# Fitting a nanobody to a helical patch on a polyketide synthase

A protein surface that mixes aromatic side chains with acidic ones poses a chemical problem. Covering the rings releases water favorably, but covering a charge is costly unless it finds a partner. The site here was such a surface, formed by helices and loops in a polyketide synthase sequence, possibly a single domain, from an unclassified Streptomyces.

Target sequence: MSSNIHPHSQEGLEAWLAEQIATHVGVPSGQILPDVDFADHGLESVSAFVLCGDIETYLDLAIEPTAAWDHPTVRALAQYLRGQLDLRDGPELSGLGSAKDHGGAGS

Starting nanobody: QVQLQESGGGLVQAGGSLRLSCKASGITISDYLMTWYRQAPGKERELVALIDENGNTFTVDSVKGRFTISRDNVQNTVYLEMNNLKPEDTAVYYCNARNFKSPLEYWGQGTQVTVSS

Predicted structure:
Amino acid sequence: MSSNIHPHSQEGLEAWLAEQIATHVGVPSGQILPDVDFADHGLESVSAFVLCGDIETYLDLAIEPTAAWDHPTVRALAQYLRGQLDLRDGPELSGLGSAKDHGGAGS
Amino acid sequence: QVQLQESGGGLVQAGGSLRLSCKASGITISDYLMTWYRQAPGKERELVALIDENGNTFTVDSVKGRFTISRDNVQNTVYLEMNNLKPEDTAVYYCNARNFKSPLEYWGQGTQVTVSS
């Protein structure tokens, strides 16, 4: 679990999300608390929609455009994204090297 | 009391068209993310289309080009225009409202759409 086959651990996803939200609301990322609703940080709905598109680009992962409404904190959204990455790539932790299948395709 | 009331469902032949309406009371729909979901028997609810507070829309790939979401803020009503209907579109269609600043969701009771081959 701690040594994931992807560069984006739960902690890494939380940090990345906090940076994106901080940029949208104009504060340092350290002020984005992981269990506080995005709206209470001042995130507007248009920014939440853009964030979902940015996530798709960053992770090469298809997600529902409502993801930030469905999982409205940094921790909840990161947990959801970690789970989606596991479904795409599989929880395979083979000791033979590559975390991808033989051709680089996800799960 | 917040109420969402869907209407416009029915039985239609494949290739046909329907327009669903979701009339809201107790909220102003331009303050909400308004979403159409559908649920076929034995399946989970799935997102179909949405329109946000600013009028931006999204439609899932399976219905893109066939379904269009819109709203009329004067009538406080959201619409789903469904064209070129297919048997796999058969489901109960639900209207949903959520505001980004509240954990509350509001759901309608649903309207049945049945597409026969």

All structures and binding outcomes below were computed, and none was measured. Residues are numbered sequentially along each chain, not by an antibody convention.

In the starting model, the binder's Leu33, Arg98 and Phe100 gathered around target Trp69. Its Leu47, Leu50 and Phe58 met target Pro65, and its Glu53 hydrogen-bonded to target Ser45.

## Step 1: N54K and F100Y

Binder Asn54, in the CDR2 loop, grazed target Val46, while Phe100 in CDR3 lay against target Phe38, Ala39, Leu43, Glu44, Ala48 and Trp69. The model suggested that N54K with F100Y left affinity lower, so the starting design stayed. No reliable pose emerged to show whether the added charge or hydroxyl was responsible.

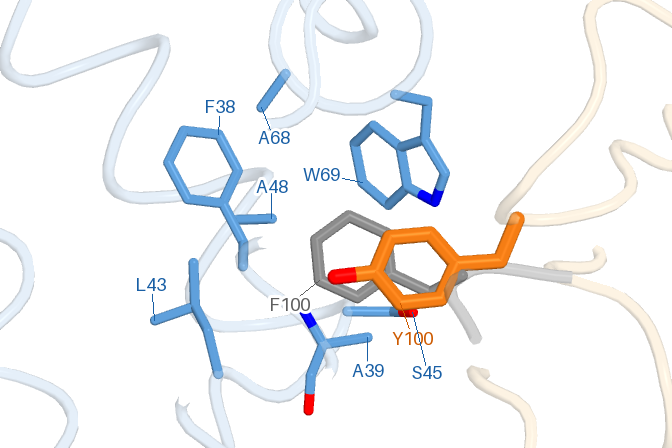
F100Y is shown near target Phe38, Leu43 and Trp69, with the old side chain gray, the new one orange and target residues blue. Here and below, any dashes link polar atoms that lie close in one sampled model; the discussion ignores those that don't recur across predictions.

## Step 2: F58W

Binder Phe58 in CDR2 rested on target Phe49 and Pro65. Substituting tryptophan was a probable improvement in predicted binding, and gave the best design so far. Trp58 kept both partners, and the binder's framework Leu47 gained contact with target Glu64. The larger ring may have covered this nonpolar patch more fully.

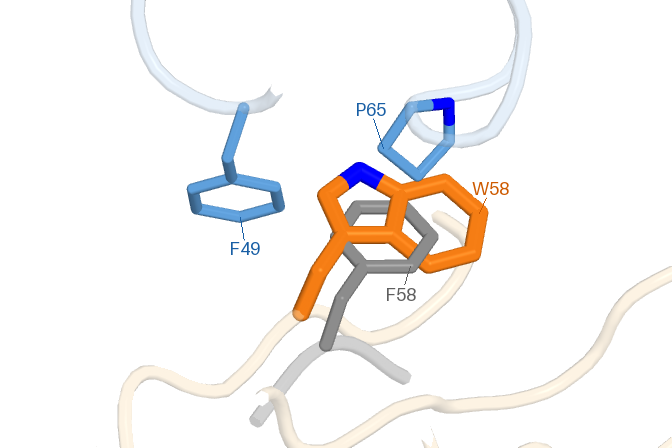
F58W is shown beside target Phe49 and Pro65.

## Step 3: L33R

The binder was changed at Leu33, the CDR1 residue lying against target Trp69. What followed was a large predicted impairment, and L33R was discarded. The variant could not be placed confidently, plausibly because a long, charged arginine fitted poorly where a compact hydrocarbon had met the ring.

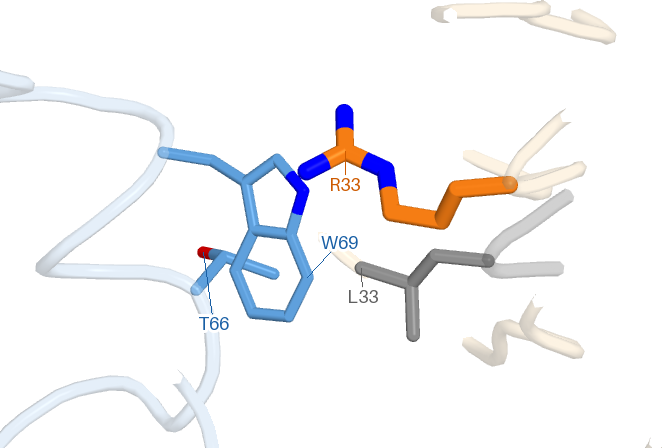
L33R is shown beside target Thr66 and Trp69.

## Step 4: W58E and F100L

Binder Trp58 covered target Phe49 and Pro65, and Phe100 occupied the pocket between target Phe38, Leu43 and Trp69. The model suggested that W58E with F100L lowered affinity, and neither was kept.

Glu58 touched target Val46 and Phe49 but not Pro65, while Leu100 reached only target Ala39 and Trp69. Binder Leu50 also lost target Pro65, and binder Asp52 gained a hydrogen bond to the backbone of target Val46 but approached the like-charged Glu44. Reduced aromatic packing probably outweighed the gains.

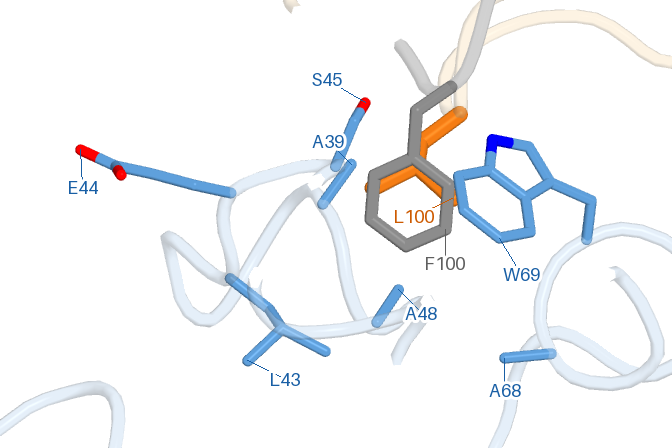
F100L is shown among target Ala39, Leu43, Ala48 and Trp69.

## Step 5: L50S and R98K

Binder Leu50 in CDR2 contacted target Phe49 and Pro65, while Arg98 in CDR3 lay on target Trp69 and formed a salt bridge with Asp70. The prediction for the pair was probable impairment, and it was set aside. Ser50 only brushed target Phe49 and Thr66, and Lys98 kept target Trp69 without the salt bridge. Either loss could have mattered.

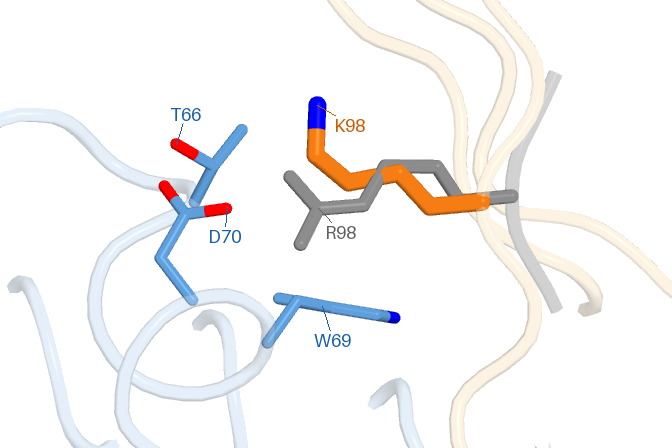
R98K is shown with target Thr66, Trp69 and Asp70.

## Step 6: L33F and F100L

These substitutions exchanged the side chains of binder Leu33 and Phe100, both neighbors of target Trp69. A large impairment in modelled binding followed, and the F58W design remained in place. There was no trustworthy pose, but the unchanged overall composition suggested that the placement of each shape mattered more than total hydrophobicity.

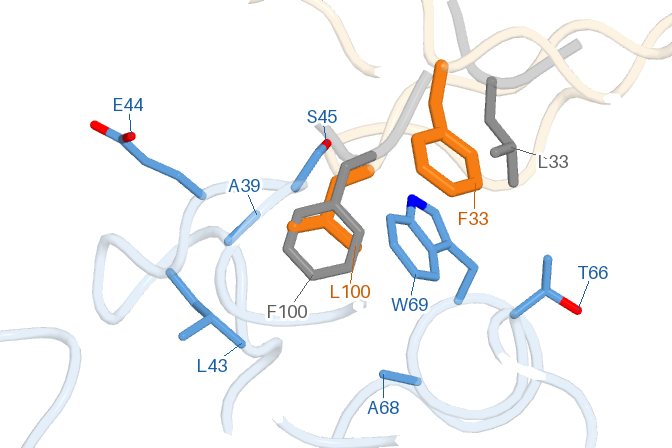
L33F and F100L are shown near target Ala39, Thr66 and Trp69.

## Step 7: G55Y and F100W

Binder Gly55 in CDR2 had no steady target contact, whereas Phe100 sat in the pocket beside target Trp69. The model suggested that G55Y with F100W raised affinity, and both entered the best design so far.

Trp100 retained the phenylalanine's partners, added target Ala68 and hydrogen-bonded to the backbone of target Leu43. Tryptophan offers a broad ring with an NH donor, which probably suited this pocket. Tyr55 made no lasting contact, although its contribution was not tested separately.

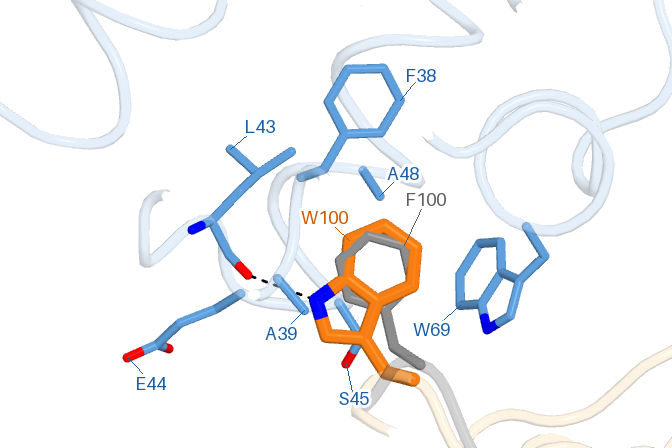
F100W is shown among target Phe38, Leu43, Ala48 and Trp69.

## Step 8: R98K and K101S

In the binder's CDR3, Arg98 engaged target Trp69 and Asp70, and Lys101 skimmed target Ala39. The computed verdict was probable improvement, and both substitutions were carried forward.

Lys98 held target Trp69 and, unlike in step 5, the salt bridge to Asp70. Both it and binder Leu47 gained target Thr66, while Ser101 still only skimmed target Ala39. The value of lysine therefore seemed to depend on the substitutions accompanying it.

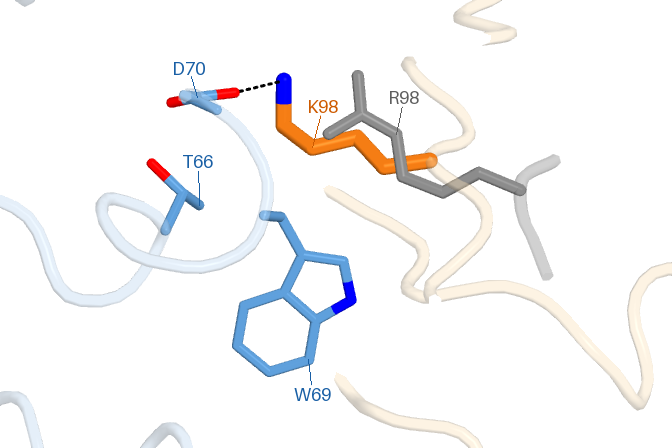
R98K is shown beside target Thr66, Trp69 and Asp70.

## Step 9: L33F and N99D

The binder was changed at Leu33, which pressed on target Trp69, and at CDR3 Asn99, which scarcely reached it. Predicted binding fell sharply, and the pair was dropped. No dependable pose was found. Phe33 had also featured in step 6, so crowding was a plausible cause, though Asp99 added negative charge near an acidic surface.

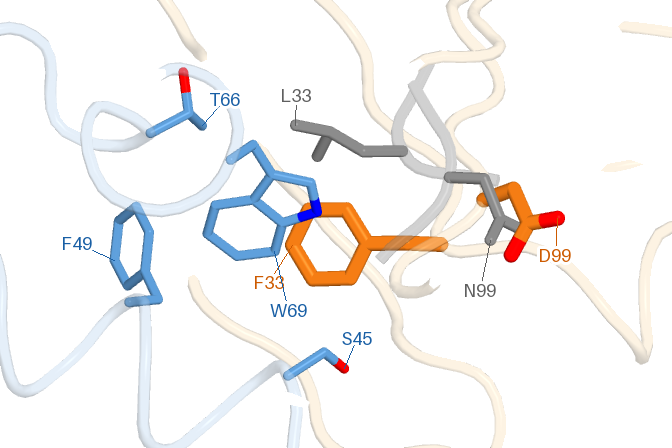
L33F and N99D are shown near target Phe49, Thr66 and Trp69.

## Step 10: L50F and W100E

Binder Leu50 lay on target Phe49 and Pro65, and Trp100 filled the pocket at target Leu43. The model suggested that L50F with W100E left affinity far lower, so neither was retained. The binding geometry was uncertain, but a carboxylate would probably be unwelcome in a largely nonpolar pocket bordered by target Glu44.

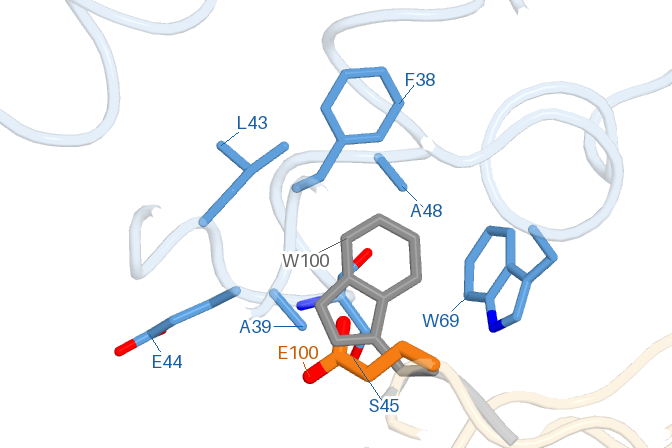
W100E is overlaid on the earlier design's pose, near target Phe38, Glu44 and Trp69.

## Step 11: L50F and W100L

Binder Leu50, on target Phe49 and Pro65, again became phenylalanine, while the pocket residue Trp100 became leucine. The prediction was probable impairment, leaving the best design so far unchanged.

Phe50 kept both partners and added target Thr66, although binder Asp52 lost target Phe49. Leu100 touched only target Ala39, Ala48 and Trp69 and lacked the hydrogen bond. An underfilled pocket was the likelier cause.

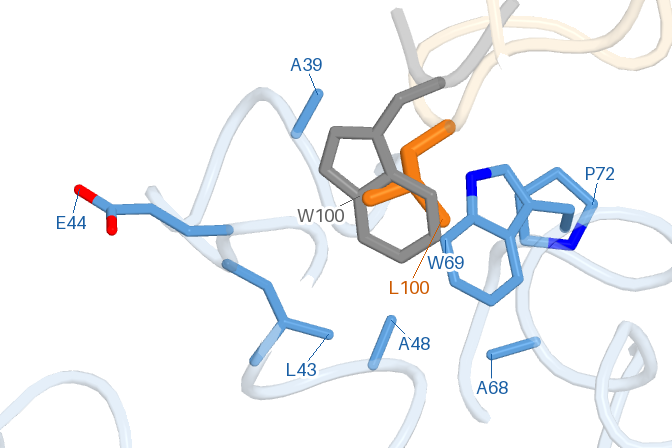
W100L is shown among target Ala39, Leu43, Ala48 and Trp69.

## Step 12: W100N and S101W

These substitutions moved the binder's tryptophan from the pocket to the next position, where serine had grazed target Ala39. What followed was a large loss of predicted binding, and the variant was rejected. It had no reliable pose, but a neighboring ring apparently could not replace the one at position 100.

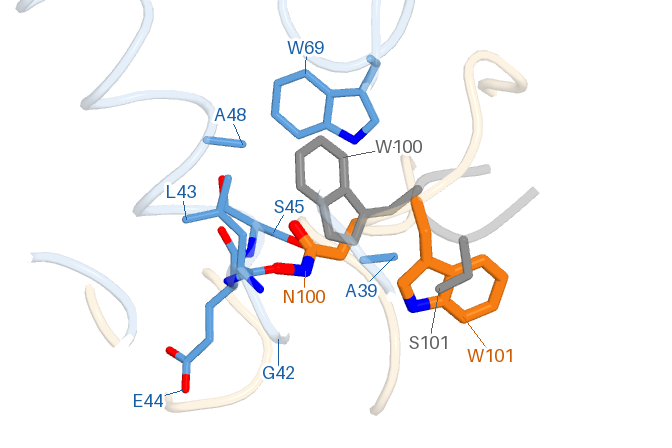
W100N and S101W are shown near target Ala39, Gly42, Leu43 and Trp69.

## Step 13: L33N and K98V

Binder Leu33 and Lys98 both touched target Trp69, and the lysine also engaged target Thr66 and Asp70. The model suggested far lower affinity with L33N and K98V, and both were discarded. No pose was convincing. Asparagine is polar and valine cannot form a salt bridge, so both packing and charge pairing may have suffered.

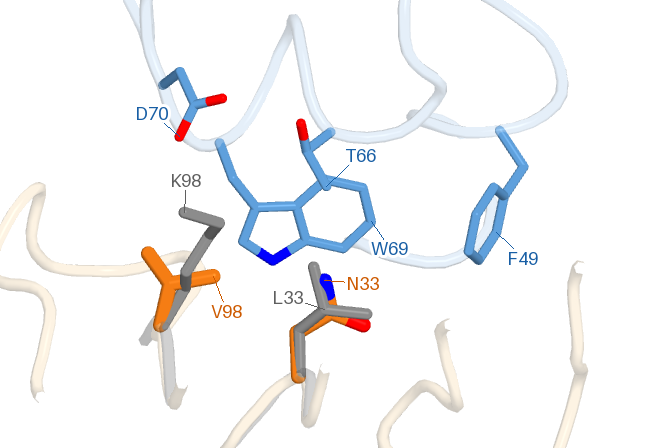
L33N and K98V are overlaid on the earlier design's pose, near target Thr66, Trp69 and Asp70.

## Step 14: N99R and S102K

In the binder's CDR3, Asn99 brushed target Trp69 and Ser102 had no stable partner. N99R with S102K was a probable improvement in modelled binding, and became the best design so far.

Arg99 and Lys102 only lightly touched target Trp69 and Asp37, respectively, but binder Pro103 now lay against target Asp37 and Pro72. The benefit may have been indirect, through a shifted loop or general attraction to the acidic target.

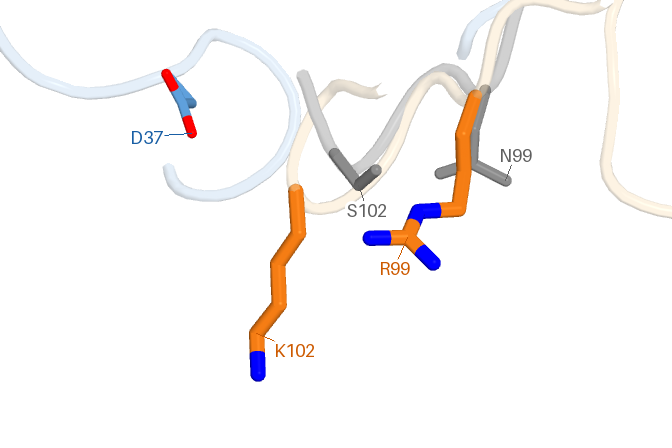
N99R and S102K are shown with target Asp37.

## Step 15: T35H and L50R

The binder was changed at CDR1 Thr35, which just reached target Thr66, and at Leu50, which covered target Phe49 and Pro65. A large predicted impairment followed, and neither substitution was kept. With no dependable pose, charge on a nonpolar patch and crowding by histidine both remained possible explanations.

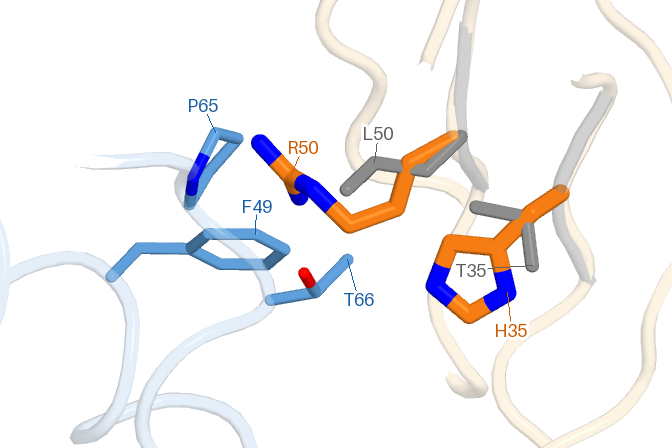
T35H and L50R are overlaid on the earlier design's pose, near target Phe49, Pro65 and Thr66.

## Step 16: N56F and R99H

Binder Asn56 in CDR2 grazed target Val46, and Arg99 grazed target Trp69. The model suggested that N56F with R99H left affinity about where it was, so the pair was not adopted. Phe56 gained target Phe49 and His99 stayed peripheral, but binder Pro103 lost target Asp37 and Pro72. Gain and loss may have cancelled.

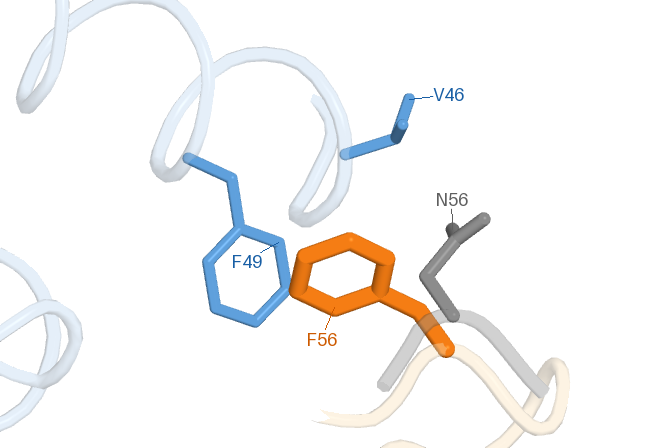
N56F is shown beside target Val46 and Phe49.

## The resulting design

The best design overall came from step 14 and carried G55Y, F58W, R98K, N99R, F100W, K101S and S102K. Its predicted binding was far better than the starting design's, and its interface was modelled with confidence.

Final nanobody: QVQLQESGGGLVQAGGSLRLSCKASGITISDYLMTWYRQAPGKERELVALIDENYNTWTVDSVKGRFTISRDNVQNTVYLEMNNLKPEDTAVYYCNAKRWSKPLEYWGQGTQVTVSS

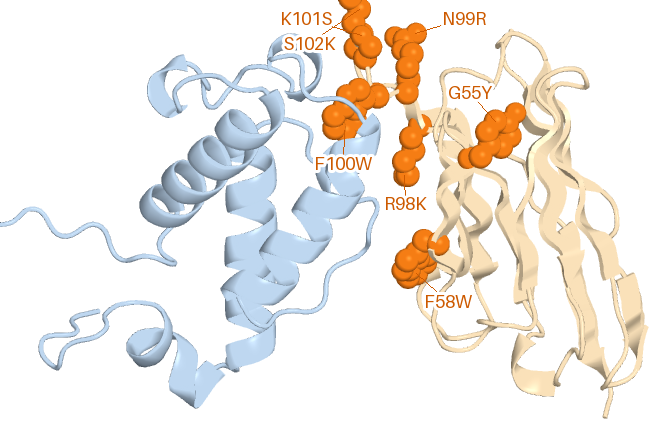
The whole final complex is shown with the target pale blue, the binder pale orange and side chains that differ from the start as orange spheres.

## What this target wants from a binder

The predictions favored tryptophan at binder position 100, filling the pocket beside target Trp69 and bonding to the backbone of Leu43. They also favored leucine at binder position 33 against target Trp69, and a positive side chain at 98 paired with target Asp70. Around target Phe49 and Pro65, they preferred nonpolar cover from binder Leu47, Leu50 and Trp58. Positive residues at binder positions 99 and 102 were favored as a pair, despite little direct contact.

The predictions argued against charged, polar or bulkier replacements for binder Leu33, smaller residues at 100, and polar or charged ones at 50 and 58. Most of those warnings came from paired substitutions, and only the penalty for L33R was isolated.